# Editing a nanobody against ribonuclease VapC

The nanobody covers a largely helical surface of ribonuclease VapC, where leucines and aromatic side chains lie among acidic residues and arginines.

Target sequence: MNFLLDTNVLSEAQRPTPSARALAWLDAIDEDRVFLSVASIAELRRGVALLDEGRRRSALAAWLANDLPARFGGRILPIDQAVAERWGDLMAESRKTGTALSAMDGFFAATALARELTLVTRNVKDFAPFGVALLNPWED

Starting nanobody (VHH): EVKLVESGGGLVQPGGSLRLSCAASGSGSDMIEMGWYRQTPGKQRDLVADITRGGSTDYGDSVKGRFTISRDNTKNTVYLQMNSLKPEDTAVYYCYGKGYLLREYWGQGTQVTVSS

Here is the predicted structure of the unmutated complex.
């Protein structure tokens, strides 16, 4: 089973009081089965850019630029044509059925569907109408 | 599951030396940062030293010049060479590691006692 993490899963370890259950899930999985989206890279980079200059900002910037690519390589998935086309289908479905799906969540859903990944997220109910395989590490 | 295992603690006379080791093992045990914190009873853990995969180091003010941190990335192991030990260095020393998903890991701790 291969996993696509949403950005909130990546951010959990950096929260002041992280969920012990979610962190235990991260410890138990095979990191070689973990995939990331460039959408998360974009969100994390924006977060780094909003930080004041200093040691923390520099460390996180280096982590994004050097450490993540060194570890994950080709498991940081692009929004390629297949994902973009699937995204278009999902956004149309959202509008036609009145089921809310943000543009960013659409990219995570589209990536998971196009690459046959299980999307790991706290927001299972937001994705459930769209036929995405889902896992919520905060809950059973 | 990532596991950090410390070794090398013990009893030593003032002015003496000790070398601590900490090995990371398990799935996801490749660390972007490793290091050491210490804690005396009733106090919070204080940074002793840390080191990145690239070799950049940081030291607590009270140990600069006496302690040297190093790491072997091929063994996922961090070392702390402690020289010129003082009674105030007496503490439980905890190994610390940070993974590629920024998950933080802690060892069980090893006692260092500096006493005549």
């Amino acid at each position: 089973m291969n996993f696509l993490l949403d950005t909130n899963v990546l951010s959990e370890a950096q929260r002041p009081t992280p969920s012990a259950r979610a962190l235990a899930w991260l410890d138990a999985i095979d990191e070689d089965r973990v995939f990331l989206s460039v959408a998360s890279i974009a969100e994390l980079r924006r977060g780094v850019a909003l930080l004041d200059e200093g040691r923390r900002r520099s460390a996180l910037a280096a982590w994004l630029a050097n450490d993540l690519p060194a570890r994950f390589g080709g498991r940081i998935l692009p929004i390629d044509q297949a994902v973009a086309e699937r995204w278009g289908d999902l956004m149309a479905e959202s509008r036609k059925t009145g089921t809310a799906l943000s543009a960013m969540d659409g990219f995570f859903a589209a990536t998971a569907l196009a690459r046959e990944l299980t999307l790991v997220t706290r927001n299972v109910k937001d994705f459930a109408p769209f036929g995405v395989a889902l896992l919520n590490p905060w809950e059973d | 599951e990532v596991k950090l295992v410390e070794s090398g603690g013990g009893l030593v006379q003032p002015g003496g030396s000790l070398r601590l080791s900490c090995a990371a093992s398990g799935s996801g045990s490749d660390m972007i940062e490793m290091g050491w914190y210490r804690q005396t009873p009733g106090k919070q853990r204080d940074l002793v030293a840390d080191i990145t995969r690239g070799g950049s180091t940081d030291y607590g003010d009270s140990v600069k010049g006496r302690f040297t941190i190093s790491r072997d990335n091929t063994k996922n192991t961090v070392y702390l060479q402690m020289n010129s030990l003082k009674p105030e260095d007496t503490a439980v020393y905890y190994c610390y590691g940070k993974g590629y998903l920024l998950r933080e890991y802690w060892g069980q701790g090893t006692q260092v006692t500096v006493s005549s």

Every structure here is a model, and each verdict on whether binding rises, falls or holds is computed, not measured. Numbering is sequential along each chain, with no antibody scheme. All edits are to the binder, and each mutant is built on and compared with the running best, initially the starting design.

At the outset, the binder's CDR3 runs across target Q14, L23, D27, W63, D67, R71 and F72. Its I32 in CDR1 also meets target D67, and its D58 in CDR2 forms a salt bridge with target R55.

## 1. S29N and Y100H

This mutant underperforms in silico and is set aside. Binder S29 in CDR1 has no steady contact to lose, whereas Y100 in CDR3 lies against target D67 and R71 and makes a backbone hydrogen bond to W63. The edited complex cannot be modelled reliably, so the contacts leave the decline unexplained.

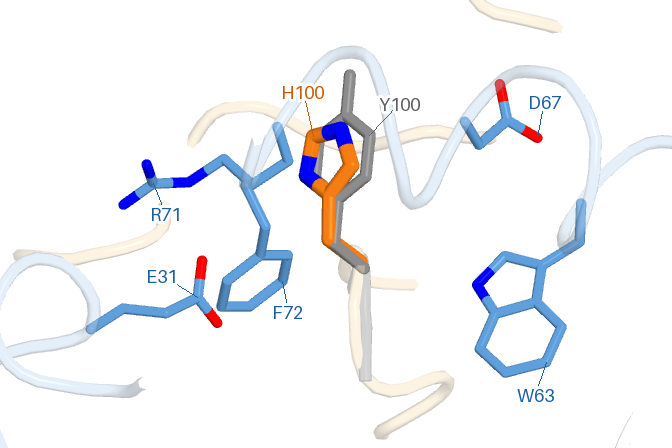
Y100H near target W63, D67 and R71, with the old side chain gray, the new one orange and target residues blue. Each close-up shows one of several predicted models, with close polar atoms joined by dashes; the text counts only contacts that most of the models share.

## 2. L101F and Y105F

These CDR3 edits are predicted to be tolerated, without displacing the running best. Binder L101 touches only target F72, but the larger phenylalanine also reaches L5, L10, L26 and E31. Binder F105 stays against target D27 but lacks the hydroxyl that hydrogen-bonded to it. Elsewhere, binder S27 gains a hydrogen bond to the target's I29 backbone and binder D58 loses its salt bridge. Gains and losses may cancel.

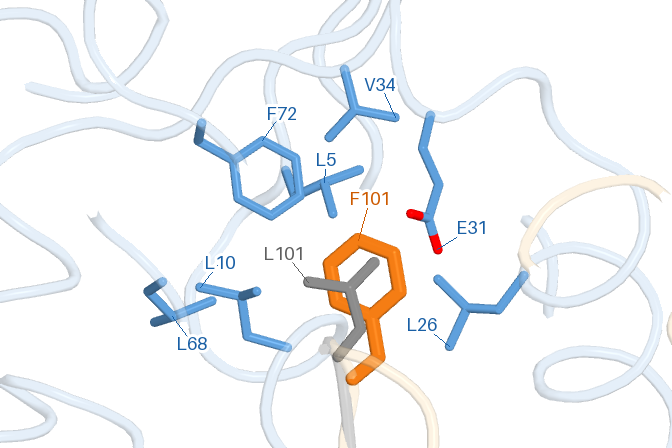
L101F among target L5, L10, L26 and F72.

## 3. G28N and L101K

The pair is expected to leave binding about the same and is not kept. In CDR1, binder N28 hydrogen-bonds to the backbone of target L26, D27 and I29, where glycine had no steady contact. Binder K101 gives up target F72 for contact with L26 and a salt bridge to E31. The new polar bonds may only compensate for putting a charge beside hydrophobic residues.

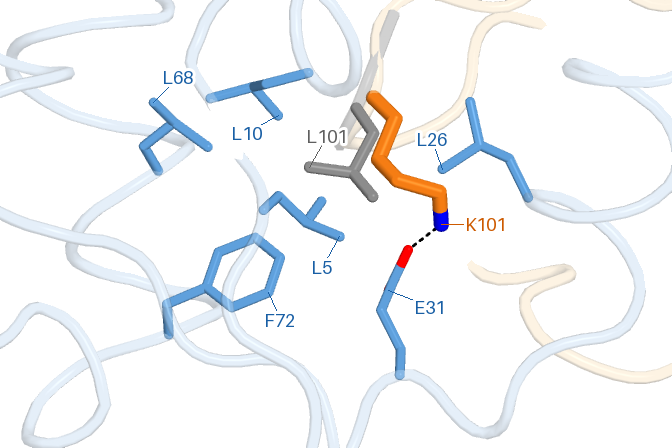
L101K near target L26, E31 and F72.

## 4. G28V, R103Y and Y105N

This combination is predicted to be severely damaging and is dropped. No dependable binding arrangement emerges. In the running best, binder R103 in CDR3 rests against target L23 and forms a salt bridge with D27, to which binder Y105 also hydrogen-bonds. Removing the charge and shortening the tyrosine could leave that acid poorly partnered, though V28 may contribute too.

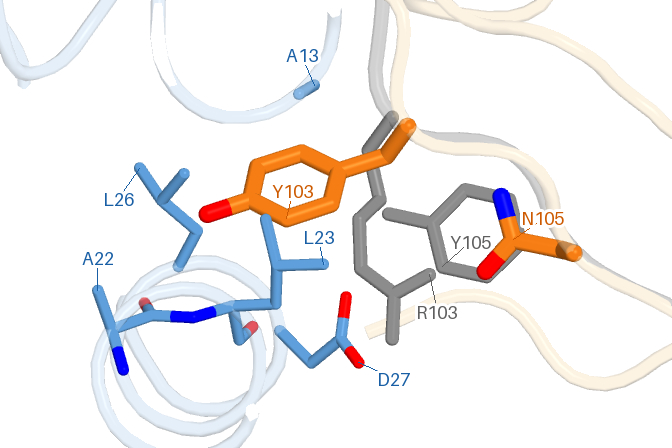
R103Y and Y105N laid onto the earlier design's pose, near target L23 and D27.

## 5. Y100S and L101F

The mutant outperforms in silico and becomes the running best. Binder F101 extends beyond target F72 to L5, L10, L26, L36 and L68, a hydrophobic pocket suited to an aromatic ring. Binder S100 keeps the backbone bond to target W63 and trades D67 and R71 for contact with F72 and a hydrogen bond to E31.

Binder D30 gains a salt bridge with target R71, binder R103 gains a hydrogen bond to the target's L23 backbone, and the binder's D58 bridge disappears. Since L101F brought no net gain in mutant 2, its value may depend on the accompanying edit.

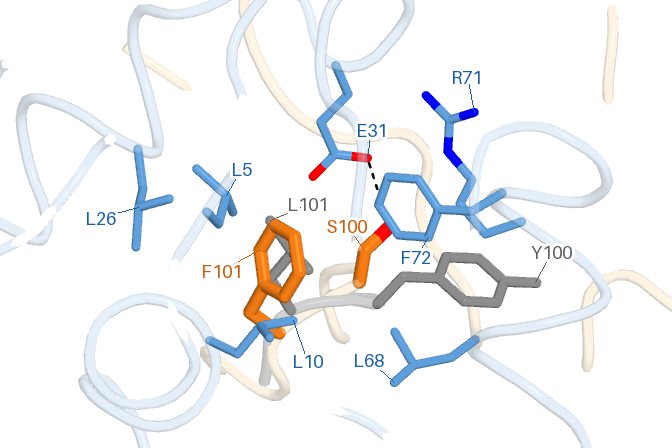
L101F and Y100S near target L5, L10, L26, E31 and F72.

## 6. D30W and Y105L

Predicted binding hardly changes, so the running best stands. In CDR1, binder W30 replaces the salt bridge to target R71 with contact along A70 and R71. Binder L105 only grazes target D27, and binder R103 loses its bond to the target's L23 backbone. Either these polar bonds are dispensable or the broad tryptophan ring makes up for them.

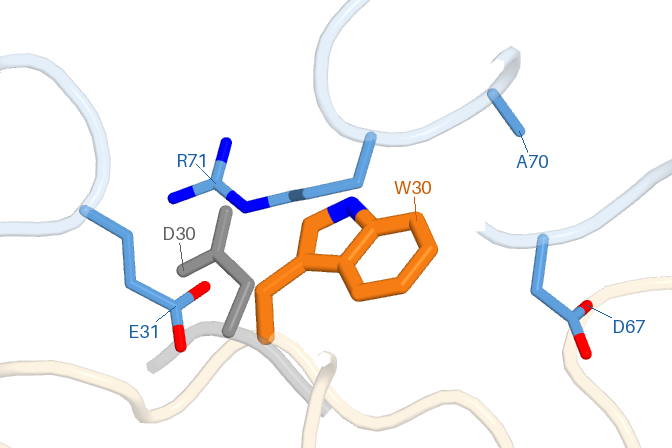
D30W beside target A70 and R71.

## 7. D30E, I32N and L102W

These edits are expected to hurt badly and are discarded. Binder L102 in CDR3 normally sits against target Q14 and W63, with a backbone hydrogen bond to Q14, and tryptophan may be too bulky there. The other edits lengthen the acid facing target R71 and put a polar group by D67. With the mutant's placement uncertain, the causes cannot be separated.

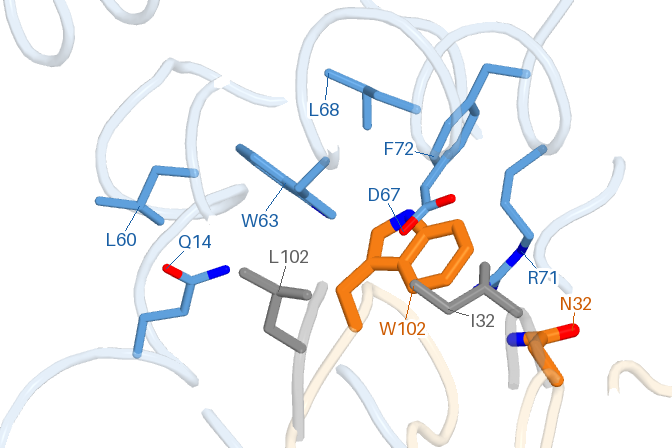
L102W and I32N near target Q14, W63 and D67.

## 8. S100K and F101L

The mutant underperforms sharply in silico and is not carried forward. Its model gives no trustworthy contacts. Leucine at binder position 101 probably fills less of the pocket around target L5, L26 and F72, while lysine puts a long, charged chain where serine bonded to target E31. Leucine served in the starting design, so context probably matters.

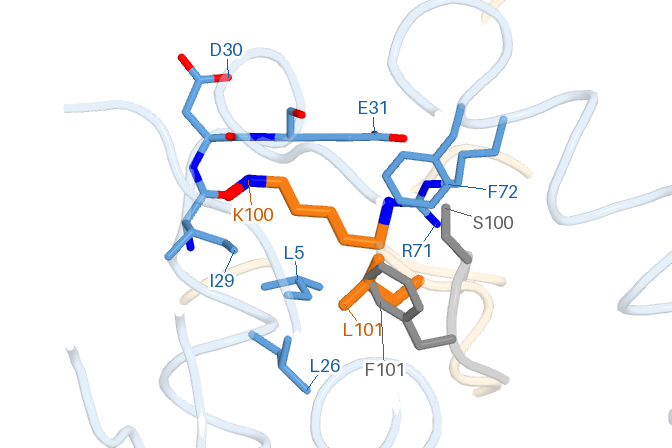
F101L and S100K near target L5, L26, E31 and F72.

## 9. G28D, F101L and L102F

Together these are predicted to diminish binding greatly, and the running best stays. Binder G28 just brushes target I29 and E31, so an aspartate could meet repulsion from E31. The other edits shrink the side chain in the pocket and enlarge the one beside target W63. These remain hypotheses, as the complex is not modelled convincingly.

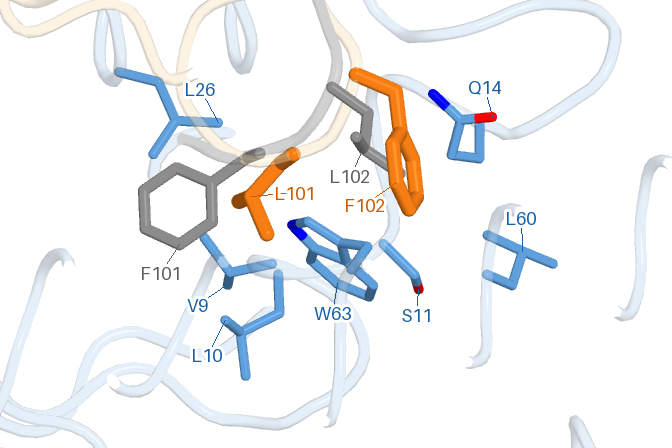
F101L and L102F laid onto the earlier design's pose, near target L10, Q14, L26 and W63.

## 10. S29V and L102I

This pair is expected to hurt considerably and is left behind. Binder S29 has no steady contact, which directs suspicion toward L102. Isoleucine branches closer to the backbone and could disturb the fit against target Q14 and W63. No reliable pose is available to check this, and valine might also reshape CDR1.

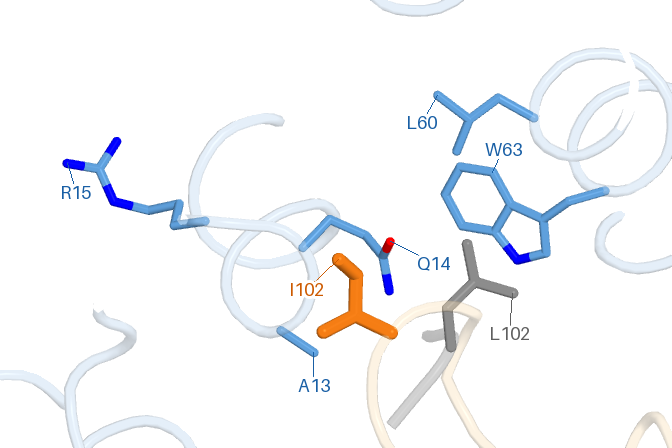
L102I laid onto the earlier design's pose, near target Q14 and W63.

## 11. S27V and S100A

The prediction is that these edits are highly damaging, and neither is kept. Each removes a hydroxyl: binder S27 in CDR1 hydrogen-bonds to the target's A28 backbone, and binder S100 to target E31. Losing both could matter, although the starting design managed without either bond. The mutant's position on the target is unresolved.

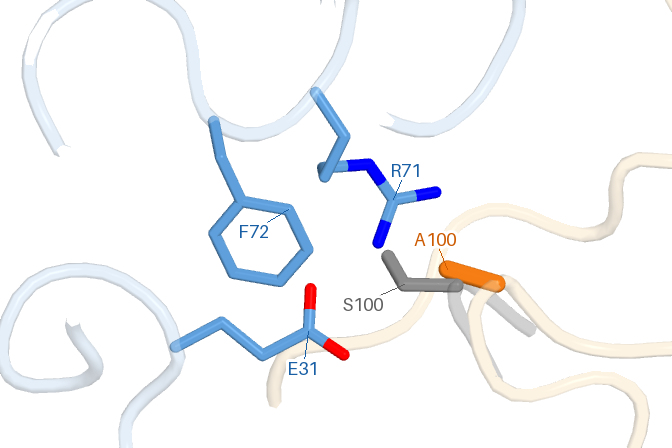
S100A near target E31, R71 and F72.

## 12. S27R, R53Y and R103T

This mutant falls far short in silico and is set aside, with no credible docking arrangement. R53Y in CDR2 removes a positive charge near target R71, which in principle eases repulsion. However, threonine cannot reproduce binder R103's salt bridge to target D27, and arginine is much larger than the binder serine lying against target A28.

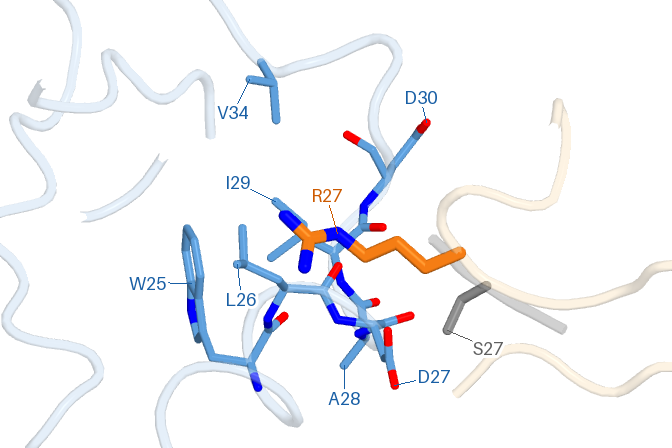
S27R laid onto the earlier design's pose, near target D27, A28 and I29.

## 13. D30Y and I32Y

The two CDR1 tyrosines are predicted to diminish binding and are not adopted. Binder Y30 still touches target R71, without the salt bridge, and Y32 touches target D67 as isoleucine did. Mutant 6 tolerated losing that bridge, so its loss alone is a weak explanation. Two nearby rings may fit awkwardly, but the contacts do not show why.

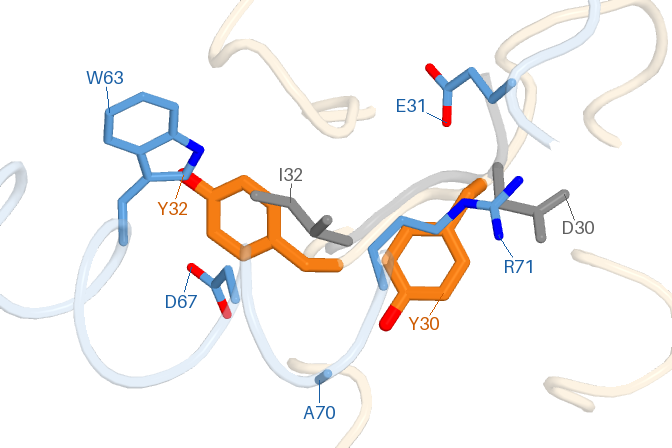
D30Y and I32Y beside target D67 and R71.

## 14. S27D, S100M and L102K

These changes are predicted to be very damaging, leaving the running best in place. Lysine brings a charge to the binder leucine's site against target W63. Methionine cannot keep the serine's hydrogen bond to target E31, and the new aspartate lies near an acidic stretch of the target. Without a settled pose, any of them could be responsible.

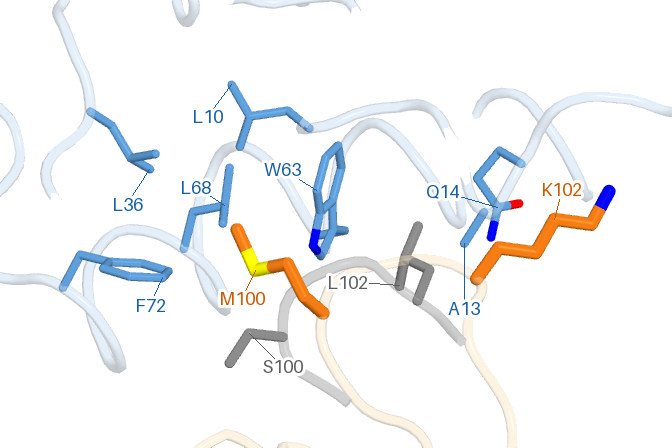
S100M and L102K laid onto the earlier design's pose, near target Q14, W63 and F72.

## 15. L102I and R103Q

The mutant underperforms by a wide margin in silico and is dropped. Its binding geometry is uncertain. Glutamine can donate hydrogen bonds but lacks the charge that pairs binder R103 with target D27. L102I also appeared in mutant 10, which adds to the suspicion about isoleucine without isolating its effect.

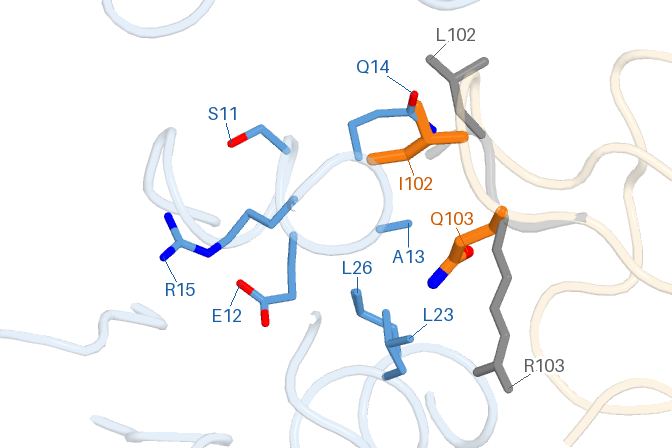
L102I and R103Q laid onto the earlier design's pose, near target A13, Q14 and L23.

## 16. G28K and S29N

These CDR1 edits are predicted to boost binding greatly, and the mutant becomes the running best. Unlike the serine it replaces, binder N29 engages the target, with hydrogen bonds to the backbone of I29 and E31. An amide suits such exposed backbone groups. Binder K28 has no steady contact, though its charge may complement this acidic loop.

Framework residue V2 now meets target D27, while binder D30 lets go of target R71. S29N was also part of the weaker mutant 1, so the gain belongs to this pair in this background.

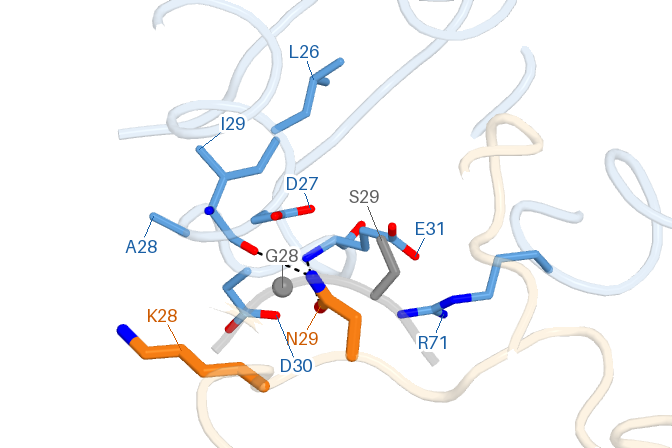
S29N and G28K near target D27, I29, D30 and E31.

## 17. I32L, T52S and S100H

This combination is predicted to be advantageous and becomes the running best. Binder L32 maintains contact with target D67, and position 52 in CDR2 has no steady contact before or after. Binder H100 keeps the backbone bond to target W63, but leaves E31 and F72 to lie against R71. Binder R53 loses contact with that arginine, though the like charges remain close.

The contacts do not clearly explain the gain. They do suggest that a side-chain bond from position 100 to target E31 is optional here.

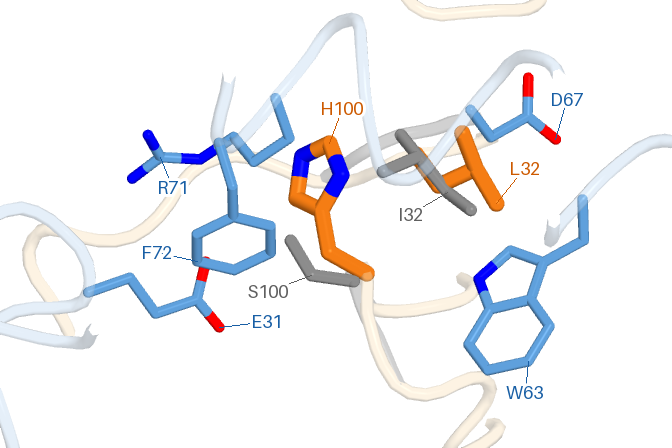
S100H and I32L near target W63, D67 and R71.

## 18. L32R, R53N and R103K

These edits are expected to hurt severely and are not retained. An arginine at binder position 32 might pair with target D67, and N53 removes a like charge near target R71, yet no reliable complex results. Lysine preserves binder R103's charge but lacks its branched, hydrogen-bonding tip. That could matter at target L23 and D27, though the edit is not isolated.

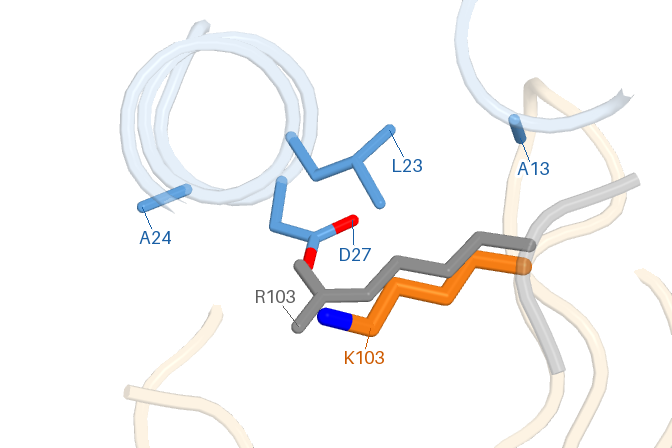
R103K near target A13, L23 and D27.

## The resulting design

Mutant 17 is the overall best. It is predicted to bind far better than the start, with a confidently modelled interface, and carries G28K, S29N, I32L, T52S, Y100H and L101F.

Final sequence: EVKLVESGGGLVQPGGSLRLSCAASGSKNDMLEMGWYRQTPGKQRDLVADISRGGSTDYGDSVKGRFTISRDNTKNTVYLQMNSLKPEDTAVYYCYGKGHFLREYWGQGTQVTVSS

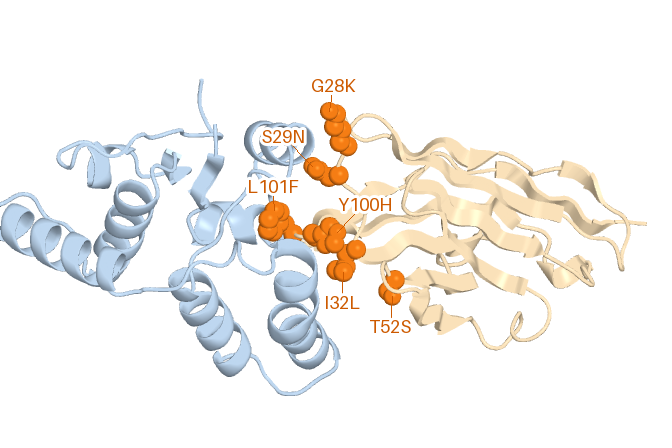
The whole final complex, with the target pale blue, the binder pale orange and side chains that differ from the start shown as orange spheres.

## What this target wants from a binder

The predictions favor a CDR3 that combines hydrophobic fit with polar anchors. Binder F101 fills the pocket of target L5, L10, L26, L68 and F72. Binder L102 fits against target Q14 and W63, while R103 lies along target A13 and L23 and forms a salt bridge with D27. Binder Y105 also bonds to that acid, but appears more replaceable.

At binder position 100, serine and histidine both feature in improved designs, each keeping the backbone bond to target W63. In CDR1, the predictions favor K28 together with N29, whose amide can engage the target's I29–E31 loop, and an aliphatic residue at position 32 beside target D67. The salt bridges of binder D30 and D58 appear dispensable.

The predictions argue against replacing binder L102 or R103, even conservatively, reverting F101 to leucine, or placing tyrosines at both 30 and 32. Every mutant carried several edits, so these preferences are inferences that depend on context: N29 and H100 underperform together in the starting background, yet both belong to the best predicted design.